Binder design against a DUF433 domain-containing protein from Planctomycetia

A methionine in a glycine-rich loop marked the middle of the site on this target, a DUF433 domain-containing protein from Planctomycetia. Helices flanked that loop, and a separate patch offered arginines, a tyrosine and a threonine. The starting binder was a helical miniprotein of 63 residues. All structures and outcomes here were computed, and none was measured.

Target sequence: MGGTIMTVLEQQQPLTLPVPLYEDPPGVFRVGKSRVLLELVIRAFQRGQTPEGIVQSYDTLSLRDVYAVVSYYLANPAPIDEYLGACDQKAEAMRQKLQAAGMTGGVGKEELLARARTKGLFRDQASGR

Starting binder: MSEEERELFLQLVRQTAERIYRKFGDVSLDELMDMVAYHLGYPEIYSDEKADETLEKFLEEMR

Co-folded model of the target and the binder:
Amino acid sequence: MGGTIMTVLEQQQPLTLPVPLYEDPPGVFRVGKSRVLLELVIRAFQRGQTPEGIVQSYDTLSLRDVYAVVSYYLANPAPIDEYLGACDQKAEAMRQKLQAAGMTGGVGKEELLARARTKGLFRDQASGR
Amino acid sequence: MSEEERELFLQLVRQTAERIYRKFGDVSLDELMDMVAYHLGYPEIYSDEKADETLEKFLEEMR
Repeated sequence: MGGTIMTVLEQQQPLTLPVPLYEDPPGVFRVGKSRVLLELVIRAFQRGQTPEGIVQSYDTLSLRDVYAVVSYYLANPAPIDEYLGACDQKAEAMRQKLQAAGMTGGVGKEELLARARTKGLFRDQASGR
Repeated sequence: MSEEERELFLQLVRQTAERIYRKFGDVSLDELMDMVAYHLGYPEIYSDEKADETLEKFLEEMR
């Protein structure tokens, strides 16, 4: 391997790495081989989390894929920011749709864990129908 | 999270999916995950393989 490193690098010029993003469904980008949304990774980075911290929050992500996505964002902020804006609009539309159907959001992780600890005290969920 | 808490949480995920299906009919897995994530306030669901399996199985059973 050592004797062939220079040959490998010369054969791949300019060097490129794939950005590990895929669409599913159309218009929705996810990271690597996970279902984690691109917006969740980028928003976490924007709030000051490191790629190592992001992987701790979303353990189906690989560190390599998070670094690749963050590097892509830093090189291409405008299209990613535009995408994030579209994501915000979709989230608002979903909020309105669920609220119109009587499904209020935002129970939150702490409340979910409290309900799980007390077994079956899902006041808004278990008793709602 | 304990294994017992995990099981109760997965029951909540499935119950939420049932309400969504009753209100909106068939949806894709990704749409279902988005709605469940919003309703439960649990964005980490996208890294939750057991929740993903629960919703995928739910849709298969309904179809």

Each variant was made from the incumbent, the best design at that point, and compared with it. Mutations always refer to the binder.

Variant 1. H39->Y + D52->E on the binder: predicted binding went up, and both were carried forward. On helix 2, H39 had touched target M103; tyrosine kept that contact and reached G105 and G106. Glycines leave backbone exposed, which may suit a broad ring. D52's salt bridge to target R35 became a glancing contact, so tyrosine seemed the likelier contributor.

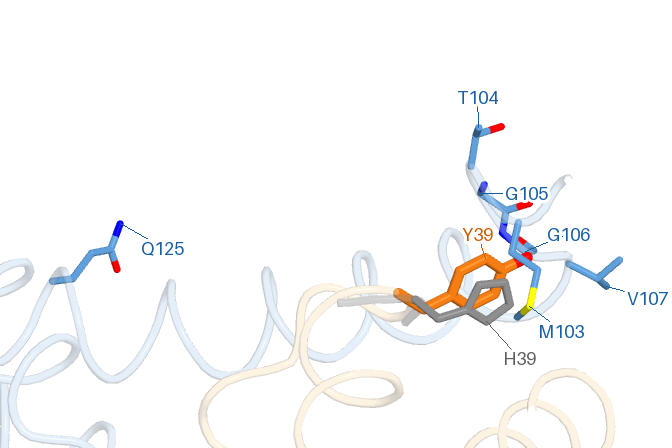
H39->Y beside target M103 to V107, with the old side chain gray, the new one orange and target residues blue. The close-ups each come from a single predicted structure, whose polar contacts are dashed; the description keeps to bonds found in a majority of the models.

Variant 2. The binder was altered by R19->F + E44->Y, and its modelled grip loosened sharply. R19 on helix 1 had rested against target M103, and E44 on helix 3 against target Y58. With both charges replaced by rings, the binder could not be placed reliably, leaving the cause unclear.

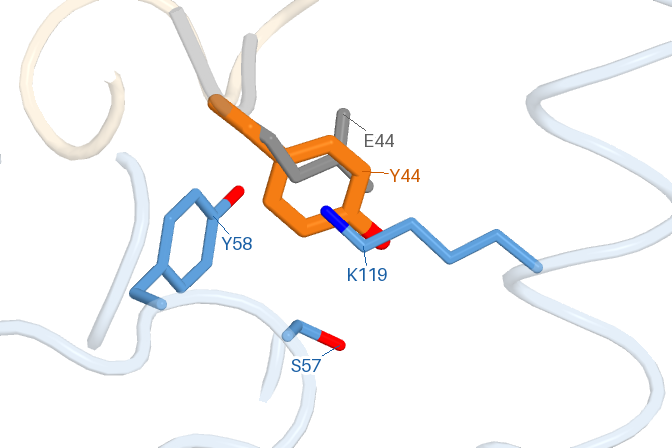
E44->Y, laid onto the earlier design's pose, near target S57, Y58 and K119.

Variant 3. F9->W + F24->Y + D34->Q + L40->I made the binder far less sticky in the prediction. F9 and L40 had met target L112, F24 had covered K97, L98 and A101, and D34 had grazed M94. Larger or differently branched side chains may have fitted these largely nonpolar contacts poorly, but no dependable pose emerged.

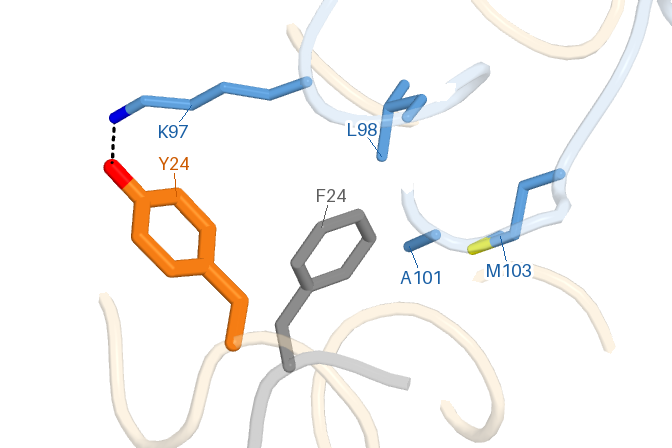
F24->Y near target K97, L98, A101 and M103.

Variant 4. L8->A + L40->Y was computed to destabilize the complex. A8 reached target A116 and K119, while Y40 kept L112, added V107 and formed a backbone hydrogen bond with K109. However, the binder shifted, losing D30's salt bridge to target R30 and S47's contact with target Y58. Those losses may have outweighed the local gains.

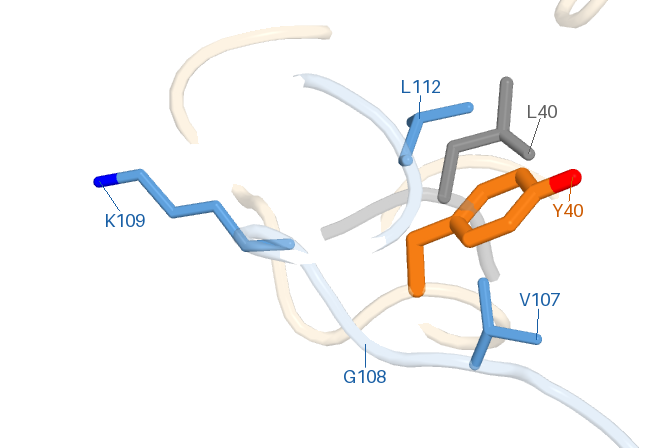
L40->Y among target V107, G108, K109 and L112.

Variant 5. The K23->D + Y42->S + E44->N + E52->K variant was predicted to engage the target far less strongly, and its placement was uncertain. K23 had hydrogen-bonded to the backbone of target A101, and aspartate cannot donate a bond as lysine does. K52 also put a positive charge where glutamate had brushed target R35. Either could have hurt.

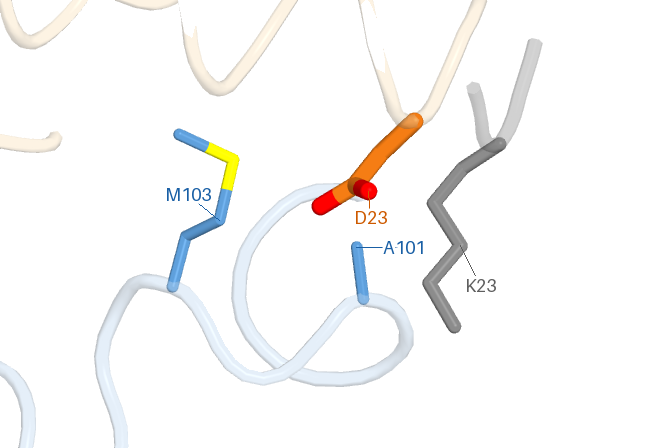
K23->D near target A101 and M103.

Variant 6. For L12->Y + S47->N, the predicted consequence for complex formation was a large loss. Y12 still met target L112. N47 kept serine's contacts with target Y58 and T60 and added hydrogen bonds to D59 and the T60 backbone, although neighboring Y46 lost target L40. These contacts did not explain so large a drop.

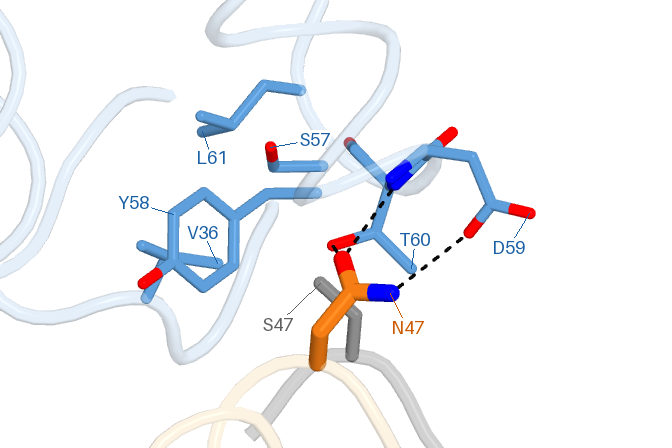
S47->N beside target V36 and S57 to L61.

Variant 7. M1->K + Y42->R on the binder: predicted binding fell steeply, with no trustworthy pose. Neither loop residue had held a steady contact in the incumbent. Added positive charge may have been unwelcome near target K109 and R117, which these positions had faced in the starting design.

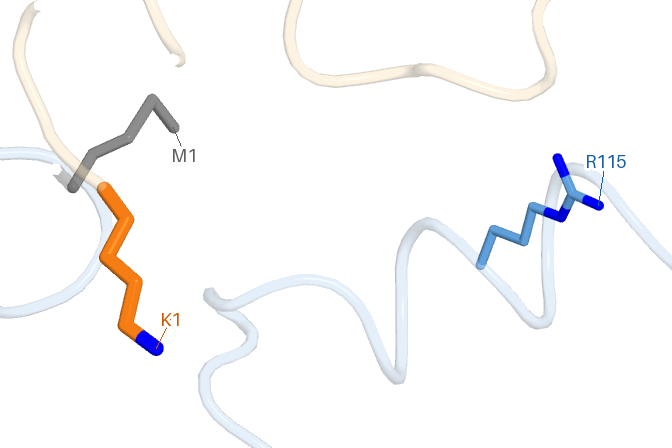
M1->K near target R115.

Variant 8. With I20->L + L40->F + E44->L + Y46->L, the modelled grip became much looser and the binding geometry unresolved. These positions had touched target M103, L112, Y58 and the L37/L40 pair, respectively. All the replacements were hydrophobic, which suggested that hydrophobicity alone could not preserve the fit.

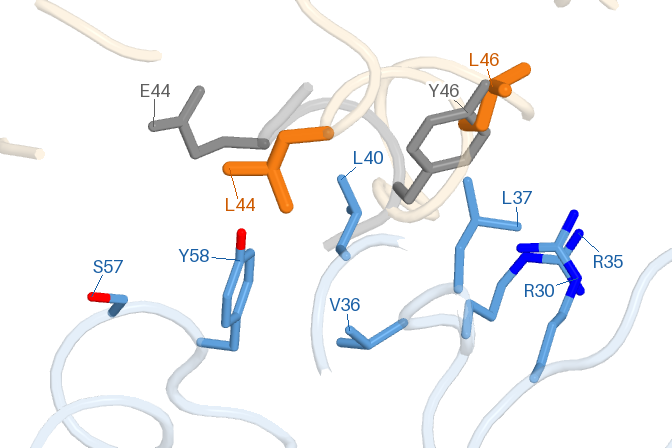
Y46->L + E44->L near target R35, V36, L37, L40, S57 and Y58.

Variant 9. L8->I + F24->L made the binder stickier in the prediction, and this became the incumbent. I8 settled against target A116, where leucine had lacked a steady contact. L24 retained target K97 but gave up phenylalanine's contacts with L98 and A101. Helix 1 may have seated better, though neither mutation was tested alone.

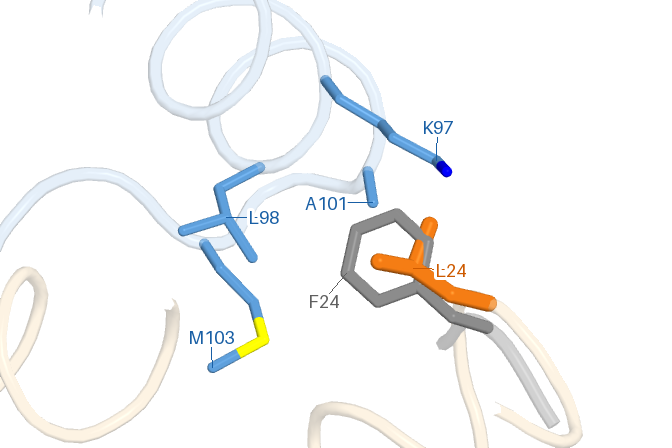
F24->L beside target K97, L98, A101 and M103.

Variant 10. Q11->R + Y46->R was computed to destabilize the complex greatly. Position 11 had no lasting contact either way. Y46 had lain across target V36, L37 and L40; arginine kept only L37 of these, adding a salt bridge to E39 and a hydrogen bond with R30. The pose moved, and polar gains apparently could not replace the ring's hydrophobic cover.

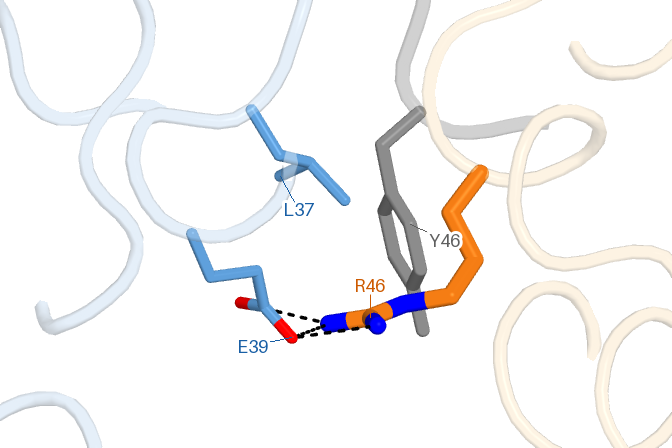
Y46->R near target L37 and E39, with the old binder laid onto the new pose.

Variant 11. The E44->W + S47->A variant was predicted to engage much less strongly. Tryptophan only skimmed target Y58, which E44 had contacted. Alanine stayed against target Y58 and T60 but lacked the hydroxyl that had bonded to T60. Binder L40 also lost its backbone bond to target K109. Each loss plausibly contributed.

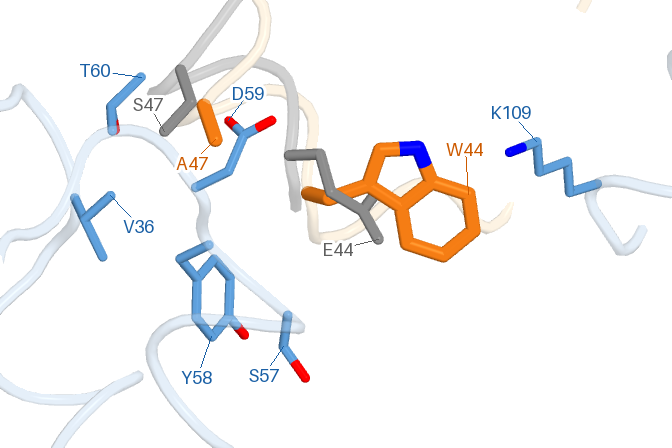
S47->A + E44->W near target S57 to T60 and K109.

Variant 12. F9->L + D34->E brought a predicted gain in complex formation, and both were kept. L9 preserved phenylalanine's contact with target K109. On helix 2, D34 had only brushed target L37 and M94, whereas E34 lay against M94. Glutamate's extra methylene may have supplied the needed reach, and it also favors helices more than aspartate.

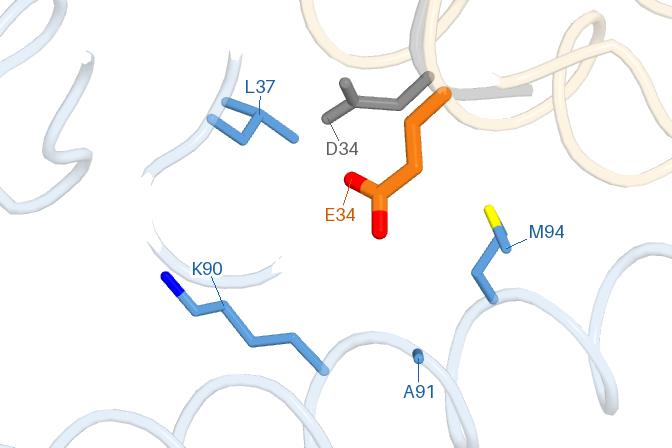
D34->E near target L37, K90, A91 and M94.

Variant 13. R19->E + Y38->M + L40->M + M62->K on the binder: predicted binding rose, giving a new incumbent. M38 kept tyrosine's contacts with target M94, R95 and L98 and added A91, perhaps because a flexible chain followed that helix better. E19 still touched target M103, M40 kept the backbone bond to target K109, and position 62 stayed off the interface. Credit could not be divided.

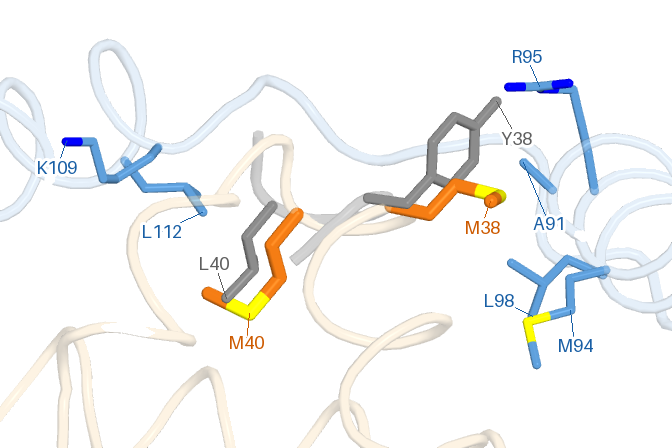
Y38->M + L40->M beside target A91, M94, R95, L98, K109 and L112.

Variant 14. After K23->M + M38->Q + Y42->F + E44->L, the modelled grip loosened severely and no credible pose remained. The mutations removed the groups behind K23's hydrogen bond to target A101 and E44's salt bridge to target K109. They also put an amide against a largely nonpolar helix face and took Y42's hydroxyl. Any of these might have mattered.

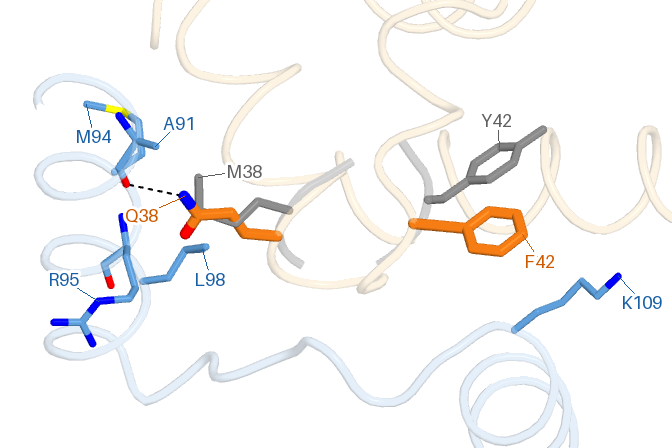
M38->Q + Y42->F near target A91, M94, R95, L98 and K109.

Variant 15. L12->I + E44->N left the binder less sticky in the prediction. I12 still met target L112. The shorter, neutral N44 traded the target Y58 contact and K109 salt bridge for a hydrogen bond to the S57 backbone, probably a poor exchange.

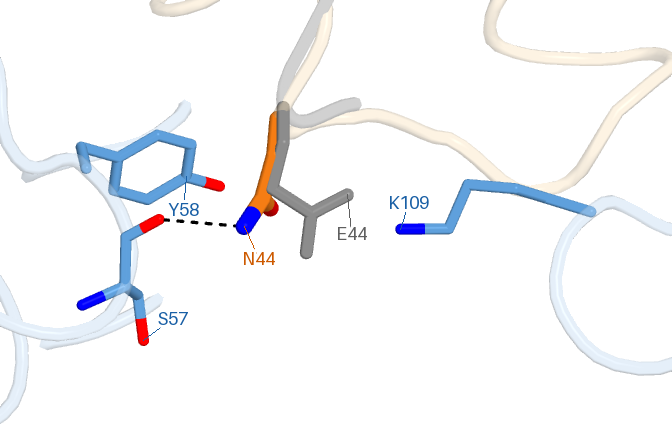
E44->N near target S57, Y58 and K109.

Variant 16. E19->R + Y39->E was computed to destabilize the complex markedly. Both positions still touched target M103, and E39 hydrogen-bonded to the backbone of G105 and G106, where the ring had lain. Since earlier incumbents had carried R19, suspicion fell more on exchanging ring packing for a charge that would be costly to bury.

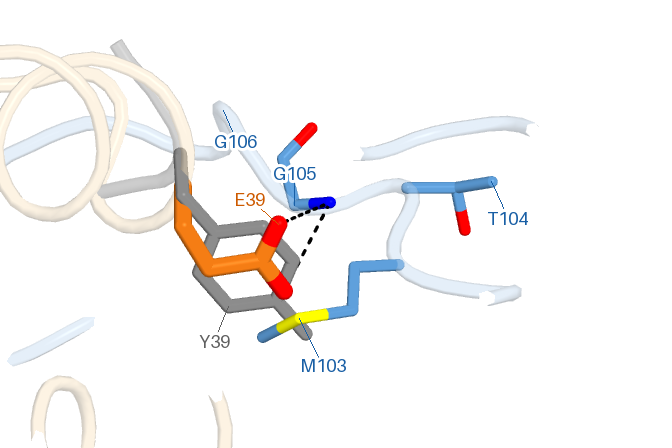
Y39->E beside target M103 to G106.

Variant 17. The E34->I + S47->P variant was predicted to engage far less strongly. I34 kept target M94 and added K90. Proline met target V36, L40 and Y58 but lost T60 and its hydrogen bond, and may have distorted helix 3. Binder Y46 lost target V36, and D30 swapped target R30 for K90.

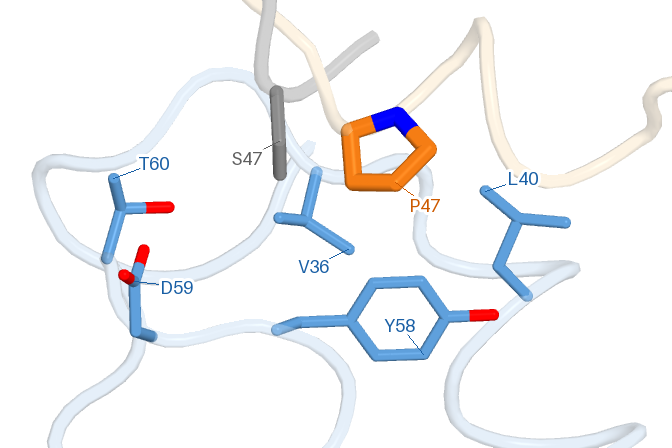
S47->P among target V36, L40, Y58, D59 and T60.

Variant 18. For M38->Q + M40->Y, the predicted consequence was a loss. Q38 held only target A91, giving up M94, R95 and L98, which probably suited methionine better. Y40 added target V107 and kept the K109 backbone bond, but D30's salt bridge to target R30 disappeared, as in variant 4.

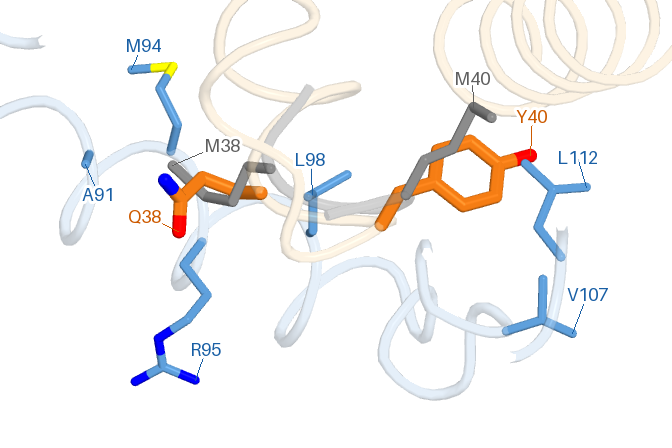
M38->Q + M40->Y near target A91, M94, R95, L98, V107 and L112.

Variant 13 was the best overall, with a confidently modelled interface and far better predicted binding than the start. It combined the mutations of variants 1, 9, 12 and 13.

Final binder: MSEEEREILLQLVRQTAEEIYRKLGDVSLDELMEMVAMYMGYPEIYSDEKAEETLEKFLEEKR

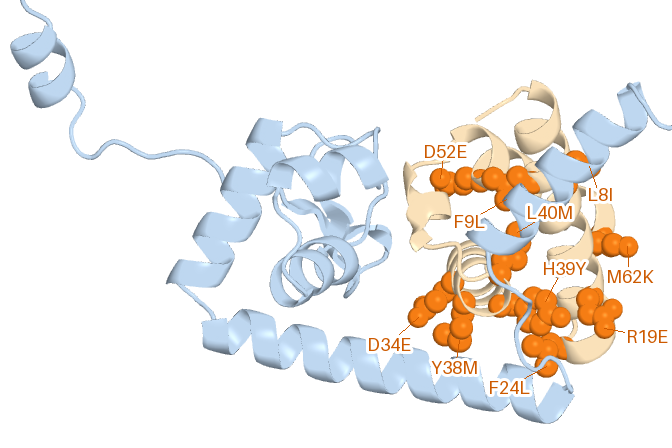
The whole final complex, target pale blue and binder pale orange, with side chains that differ from the start as orange spheres.

Every variant carried several mutations, so preferences at single positions remained inferences. The predictions favored tyrosine at binder position 39 against the target's M103 loop, and methionines at 35 and 38 against its M94 and L98, with E34 alongside. They favored aliphatic side chains at binder positions 8, 9, 12 and 24, and methionine or leucine over a ring at 40.

On helix 3, the predictions favored glutamate at 44 for target Y58 and K109, tyrosine at 46 for target V36, L37 and L40, and serine at 47 for target T60. Every variant that changed any of these fared worse. The best design also retained K23's hydrogen bond to target A101 and salt bridges from E5, D30 and E52 to target R117, R30 and R35. The predictions argued against added bulk on helix 1, extra positive charge near the target's basic residues, and trading nonpolar packing at 38, 39 or 46 for polar groups, even when new hydrogen bonds formed.